# Side-chain replacements in a nanobody against an ABM domain-containing protein

The target was an ABM domain-containing protein from Pseudomonadota: MFVLLVELQADQGRSEELESLLRSLVALAEHEPGTLFYAVQRPQVETDTFVLYEYYEDKAAWETHMNSEPVQNKIKCFESLLKVSPKIIFHDVVSATAISNGPRT

The starting nanobody, numbered sequentially along its chain, was: QVQLVESGGGLVQPGGSLRLSCAASGFTISDNFMGWYRQAPGKQRELVARFSSSGRTGYADSVKGRFTISGDNAKNTVYLQMNSLKPEDTAVYYCNAQIFRGDGIAYLEMYWGQGTQVTVSS

Structure prediction before any mutation:
Amino acid sequence: MFVLLVELQADQGRSEELESLLRSLVALAEHEPGTLFYAVQRPQVETDTFVLYEYYEDKAAWETHMNSEPVQNKIKCFESLLKVSPKIIFHDVVSATAISNGPRT
Amino acid sequence: QVQLVESGGGLVQPGGSLRLSCAASGFTISDNFMGWYRQAPGKQRELVARFSSSGRTGYADSVKGRFTISGDNAKNTVYLQMNSLKPEDTAVYYCNAQIFRGDGIAYLEMYWGQGTQVTVSS
């Protein structure tokens, strides 16, 4: 399993646009066979911050996601919407339950 | 300092070929995602091809079978071989790098070249 946490900080006044973009990324991820879980959430404290949890079968599945045309058409918009570069933390899985409630194709 | 310098654009007849080059400096292409985008007049910039460090590629449907992206790690250069060119391929072509910078915690940085014009006309 290949796992990363992504933190995105919307530029001032751009949180709604960023959320809409991120919802479209979730919709794309629903149809990616190697993408096991793709979740967008916000800290409960009011912020312009979004946090993504991304779980892939392996690194090759993540690279397939990153090489996808529709995904990259969304990611290029980050340049105008974000206050700072996306922060990414790659993780080793220590233990996890089964992922059973993912999107259906 | 990250730099991307495109070359190889020009005027070509329909059915012709061109090879674009993107010379990279300030980072190693073998460790990052590289790609080609294009922008036709009055249109949004769109993905053409991408290349990952593992050798995985992605292509826009409109160019599959005609265009090939490749890398030369020794020259730190990415290429786009463009065959069977059509008038709709006319655009400015941009090299793109998506670089994961940092130690422990990574930051995704995006860089663009200045572009090279490709014109396909009869």

All structures and effects described here were computed with a prediction model, not measured, and real binding may differ.

## Ala106→Phe

We began in the binder's CDR3, where Ala106 made a backbone hydrogen bond with Ile88, on a target strand. With phenylalanine there, predicted binding was stronger, and this mutant became the current lead. The bond survived and the ring lay against target Phe90, although binder Met110 lost touch with target Ile75. The gain probably came from covering a hydrophobic surface that alanine could not reach.

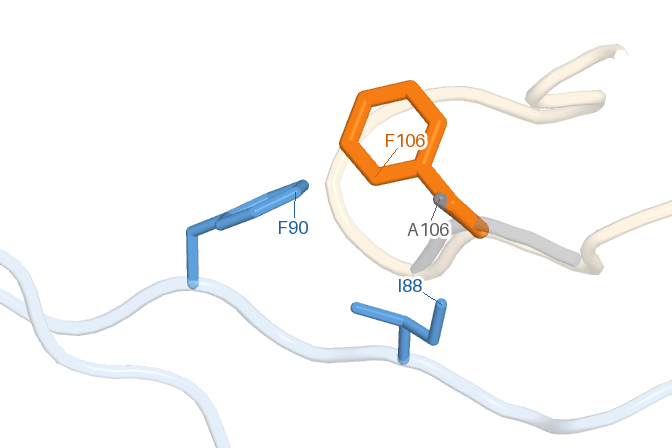
Ala106→Phe beside target Ile88 and Phe90, with the old side chain in gray, the new one in orange and target residues in blue. Each close-up shows one of several predicted models, with close polar atoms joined by dashes; the text follows the consensus of the predictions, so the two can differ.

## Gly58→Tyr

Over in CDR2, Gly58 only grazed Asn67, on a target helix. Tyrosine left predicted binding unchanged. The ring met target Thr64 and Asn67, and binder Arg50 gained a hydrogen bond to target Gln72. However, the binder lost hydrogen bonds to target Met66 and Asn67, so gains and losses may have cancelled.

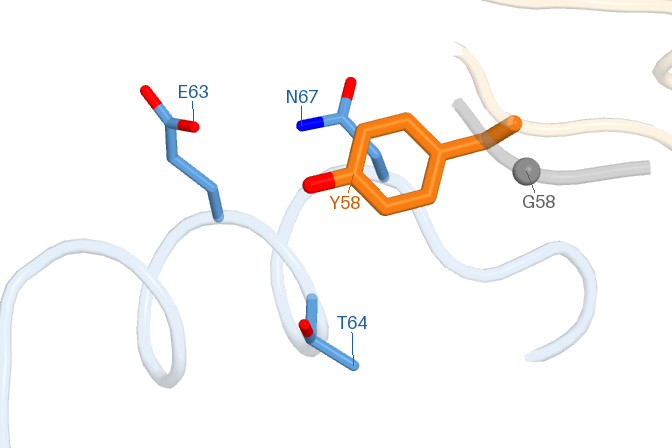
Gly58→Tyr with target Glu63, Thr64 and Asn67.

## Ile105→Val

Ile105, in CDR3, rested against Lys87 and Ile89 on the target strand. Shortening it to valine was predicted to be harmless, but no improvement. Valine kept both contacts, which suggested that the extra carbon contributed little.

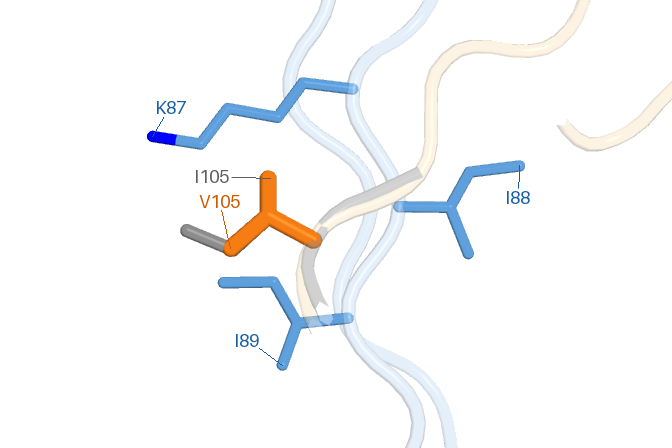
Ile105→Val with target Lys87, Ile88 and Ile89.

## Ser52→Asp

Next came CDR2's Ser52, which sat against Glu63 on the target helix. Replacement with aspartate was computed to be unfavorable. It formed a hydrogen bond to target Asn67, but brought a negative charge close to Glu63, while binder Arg50 and Arg56 each lost a contact with Asn67. Repulsion between the two carboxylates was the likely cost.

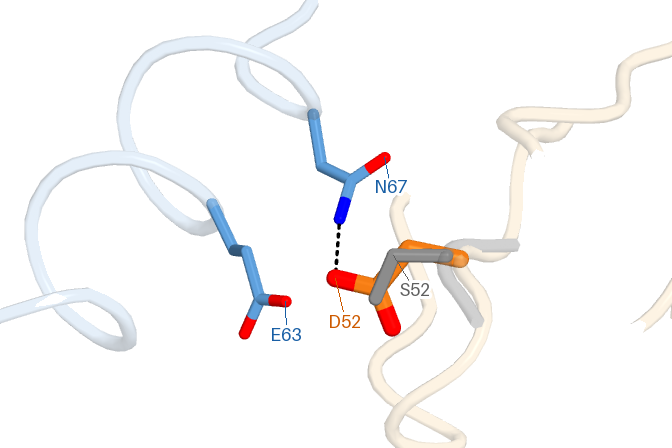
Ser52→Asp with target Glu63 and Asn67.

## Gly58→His

We returned to binder Gly58 and its faint contact with target Asn67, this time with histidine. Predicted affinity neither rose nor fell. The ring reached target Asn67 and Glu69, so, as with tyrosine, there seemed to be room here but little reward for filling it.

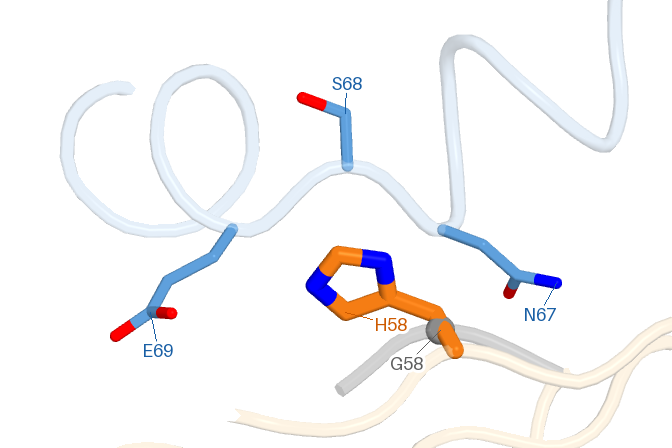
Gly58→His with target Asn67, Ser68 and Glu69.

## Ser54→Arg

Ser54, also in CDR2, made a hydrogen bond to target Glu63. When it became arginine, predicted affinity fell sharply. The model could no longer place the binder reliably, so there were no new contacts to interpret. You might expect arginine to suit a glutamate, but it may have been too long for this spot, or repelled by the target's nearby Lys59.

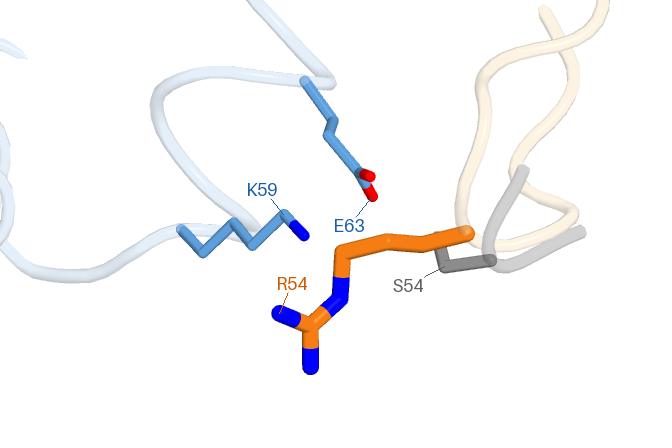
Ser54→Arg, overlaid on the earlier design's pose, with target Lys59 and Glu63.

## Phe106→Trp

Back in CDR3, Phe106 held its backbone bond to target Ile88 and its ring against target Phe90. With tryptophan, predicted binding was about the same. The larger ring kept both interactions and also leaned on Ile88. Apparently either aromatic covered this patch well enough.

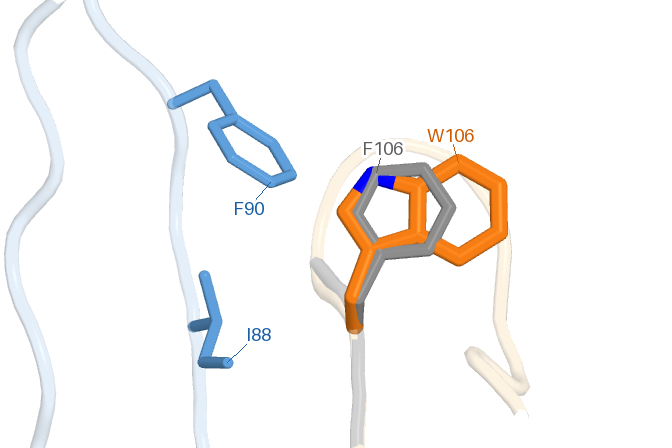
Phe106→Trp with target Ile88 and Phe90.

## Arg56→Val

In the current lead, CDR2's Arg56 touched target Ala60, formed a salt bridge with target Glu63 and made a backbone hydrogen bond to target Asn67. Replacing it with valine was computed to be favorable, and this mutant took over as the current lead.

The salt bridge was gone, but valine kept the backbone bond and nestled against target Ala60, Glu63 and Thr64. Binder Ser52 also gained a hydrogen bond to target Asn67. Exposed salt bridges are often worth little, and a compact, branched side chain probably fitted this helix surface better than a long, flexible one.

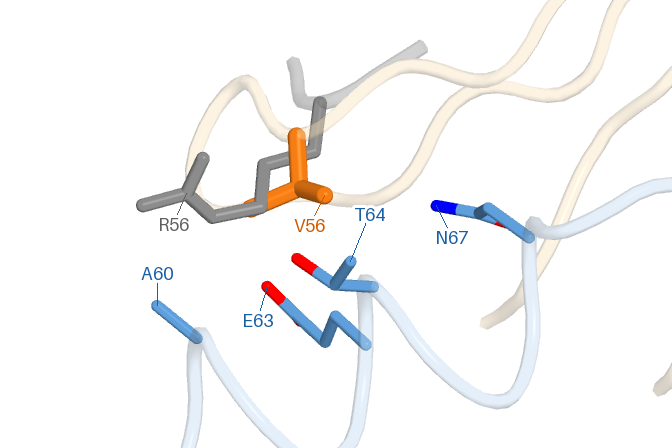
Arg56→Val with target Ala60, Glu63, Thr64 and Asn67.

## Glu109→His

Glu109, in CDR3, just brushed Ser85 in a target loop. Histidine made no real difference to predicted binding. It did form a hydrogen bond to Ser85, but such a bond may be little better than one made with water.

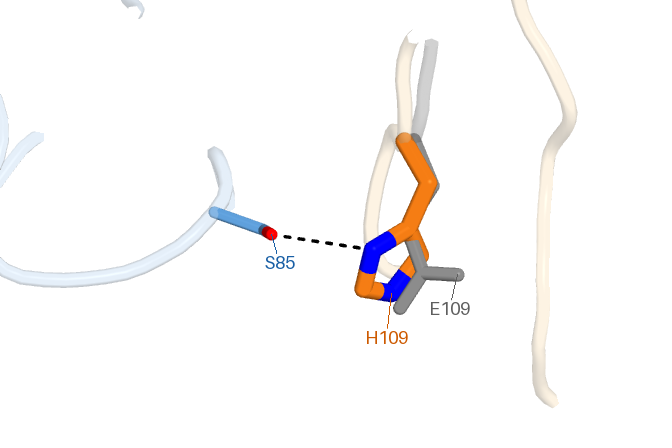
Glu109→His with target Ser85.

## Ile105→Val, revisited

Binder Ile105, still lying against target Lys87 and Ile89, was replaced with valine again, now alongside binder Val56. Once more, predicted binding was unchanged. Both contacts remained, so either branched hydrophobic residue seemed to serve.

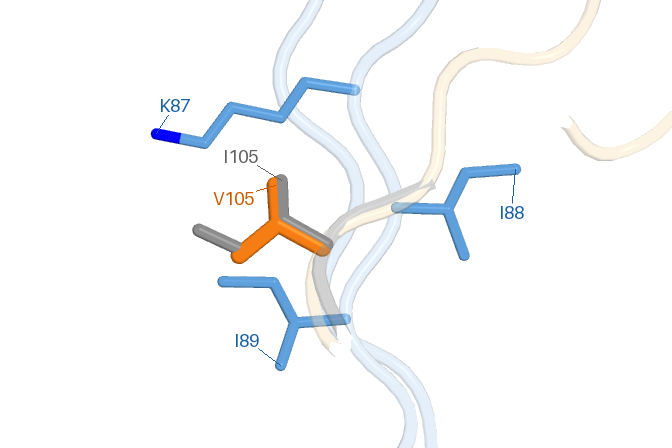
Ile105→Val in the Val56 design, with target Lys87, Ile88 and Ile89.

## Tyr59→Pro

At the end of CDR2, Tyr59 made only glancing contact with target Glu69. Proline here was predicted to be harmful. It had no persistent contact with the target, and the surrounding interactions shifted. Binder Ser54 and Thr57 gained contacts, but binder Arg50 lost its hydrogen bond to the backbone of target Met66. Binder Ser52 and Val56 also lost packing against target Glu63 and Ala60, respectively. Proline restricts the backbone and lacks an amide hydrogen, so it may have distorted CDR2.

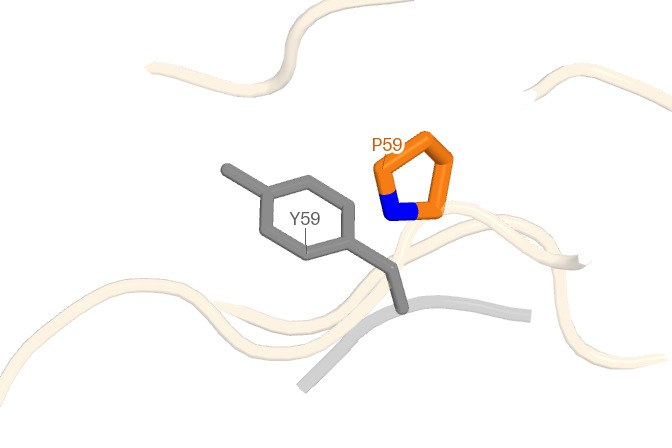
Tyr59→Pro, with no target residue near enough to be drawn.

## Phe33→Met

In CDR1, Phe33 lay against Trp62, Glu63, Met66 and Asn67 of the target helix. Methionine left predicted affinity roughly level. It kept all of these contacts except Asn67, and binder Ser52 lost its hydrogen bond to that same residue. A flexible hydrophobic chain could apparently stand in for the ring.

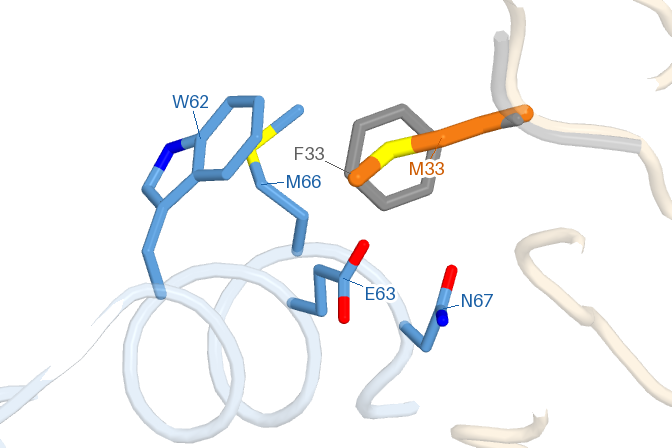
Phe33→Met with target Trp62, Glu63, Met66 and Asn67.

## Asn96→Glu

Asn96, at the base of CDR3, had no lasting contact with the target. With glutamate in its place, predicted binding was improved, and we carried this mutant forward as the current lead.

The glutamate made no lasting contact either. Instead, binder framework residues Tyr37 and Trp112 settled against target Lys76, while binder Arg45 lost its backbone hydrogen bond to that lysine and binder Leu108 drew away from target Ile88. The new negative charge might have attracted Lys76 from a distance, but the contacts alone did not explain the result.

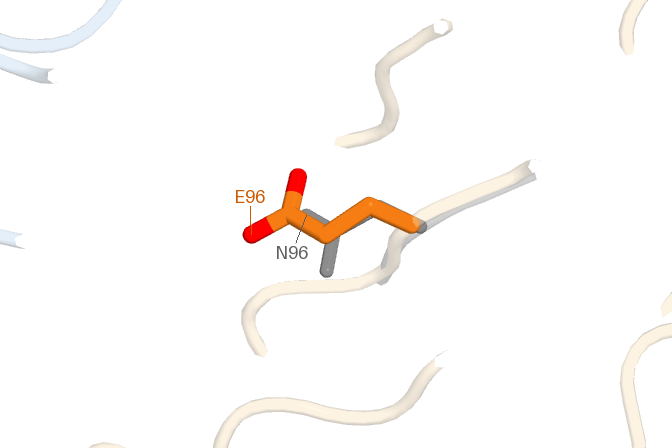
Asn96→Glu, with no target residue within drawing range.

## Tyr107→Trp

CDR3's Tyr107 leaned on target Lys87. For the tryptophan mutant, predicted binding was essentially unchanged. The ring kept Lys87 and extended to target Ser85, and binder Leu108 regained contact with target Ile88. Either aromatic could lie along the lysine, and the extra coverage seemed to add little.

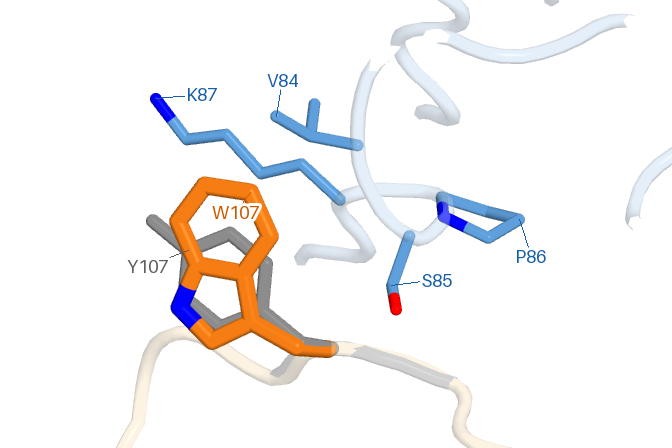
Tyr107→Trp with target Val84, Ser85, Pro86 and Lys87.

## Ser52→Ala

By now, binder Ser52 was hydrogen bonded to both Glu63 and Asn67 of the target. Removing its hydroxyl with alanine was predicted to be harmless, though without benefit. Alanine still touched Glu63, but both bonds disappeared, as did one from binder Ser53 to Glu63. Those bonds therefore looked dispensable.

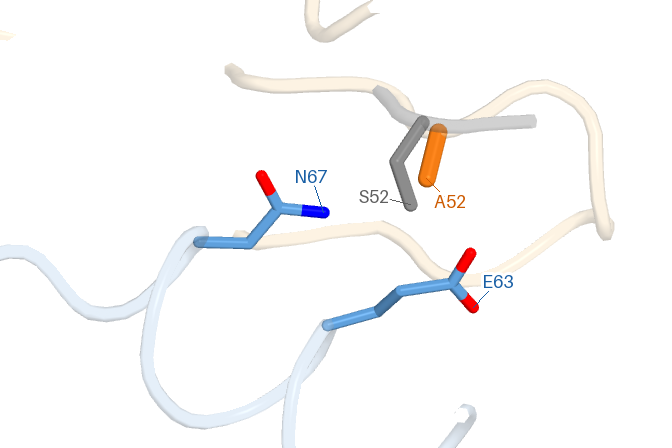
Ser52→Ala with target Glu63 and Asn67.

## Ser52→Tyr

The same binder serine, with its bonds to target Glu63 and Asn67, was then replaced with tyrosine. Predicted affinity held steady. Tyrosine lay against target Lys59 and Glu63 and hydrogen bonded to the lysine, while binder Ser53 lost its bond to Glu63 and binder Val56 left target Ala60. With both small and large neutral residues tolerated, aspartate's problem seemed more likely to be charge than size.

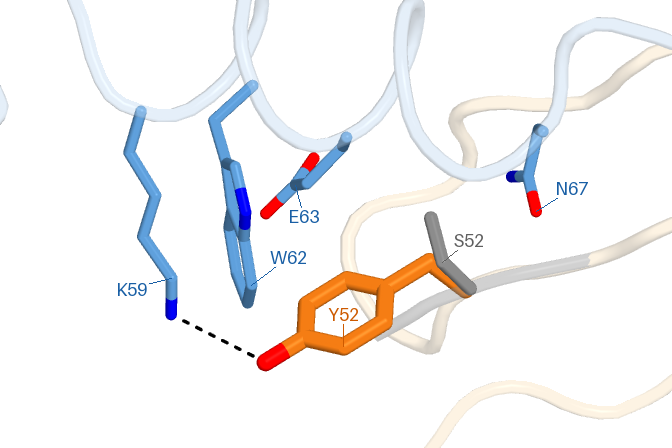
Ser52→Tyr with target Lys59, Trp62, Glu63 and Asn67.

## Ser53→Ala

Its CDR2 neighbor, Ser53, also made a hydrogen bond to target Glu63. Alanine was computed to be neutral. It kept only a marginal contact with the glutamate, perhaps at little cost because binder Ser52 and Ser54 still offered their hydroxyls.

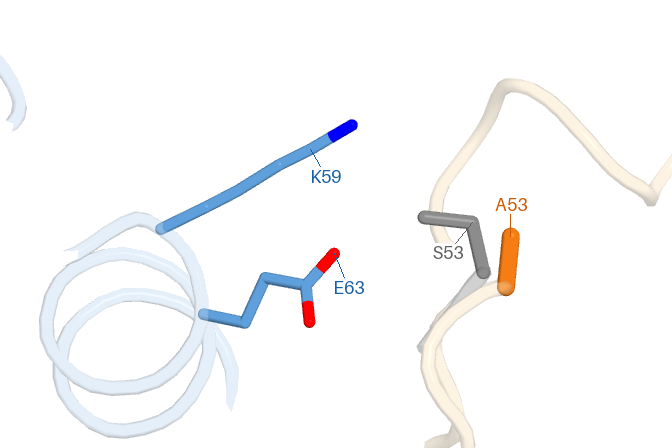
Ser53→Ala with target Lys59 and Glu63.

## Phe51→Tyr

Phe51, near the start of CDR2, scarcely reached target Asn67. On replacement with tyrosine, predicted binding stayed much as it was. The contact remained just as faint, and the added hydroxyl apparently found no partner on the target.

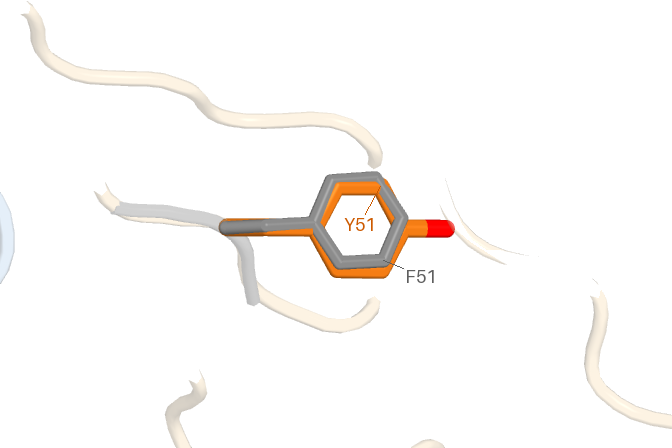
Phe51→Tyr, with no target residue close enough to appear.

## Ala106→Phe, Arg56→Val and Asn96→Glu together

The best design carried these three replacements. Its predicted binding was far stronger than that of the starting nanobody, and its interface was modelled with confidence.

Its sequence was: QVQLVESGGGLVQPGGSLRLSCAASGFTISDNFMGWYRQAPGKQRELVARFSSSGVTGYADSVKGRFTISGDNAKNTVYLQMNSLKPEDTAVYYCEAQIFRGDGIFYLEMYWGQGTQVTVSS

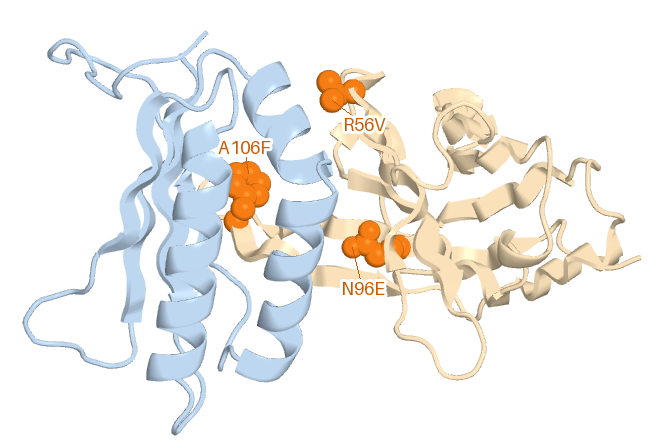
The whole final complex, with the target in pale blue, the binder in pale orange and the side chains that differ from the start as orange spheres.

So what did this target want? Along its strand and the adjoining loop, the predictions favored a CDR3 with backbone hydrogen bonds from binder positions 106 and 108 to target Ile88 and Pro86. They favored an aromatic at binder 106 over target Phe90, and accepted either branched residue tried at 105 and either aromatic at 107. Binder Phe100, never varied, bridged target Trp62, Ile88 and Phe90.

On the helical side, the predictions favored compact valine at binder 56, against target Ala60 and Thr64. They accepted phenylalanine or methionine at binder 33, against target Trp62 and Met66, and neutral residues at binder 52 and 53, beside target Glu63. Binder Arg50 and Gln98, both untested, supplied hydrogen bonds to target Met66, Asn67 and Gln72. Glutamate was favored at binder 96, seemingly through an indirect effect.

The things to avoid, by these predictions, were all in the binder's CDR2: a negative charge at 52, proline at 59 and, above all, arginine in place of the small serine at 54. Extra contacts from binder positions 58, 107 and 109 brought no predicted gain.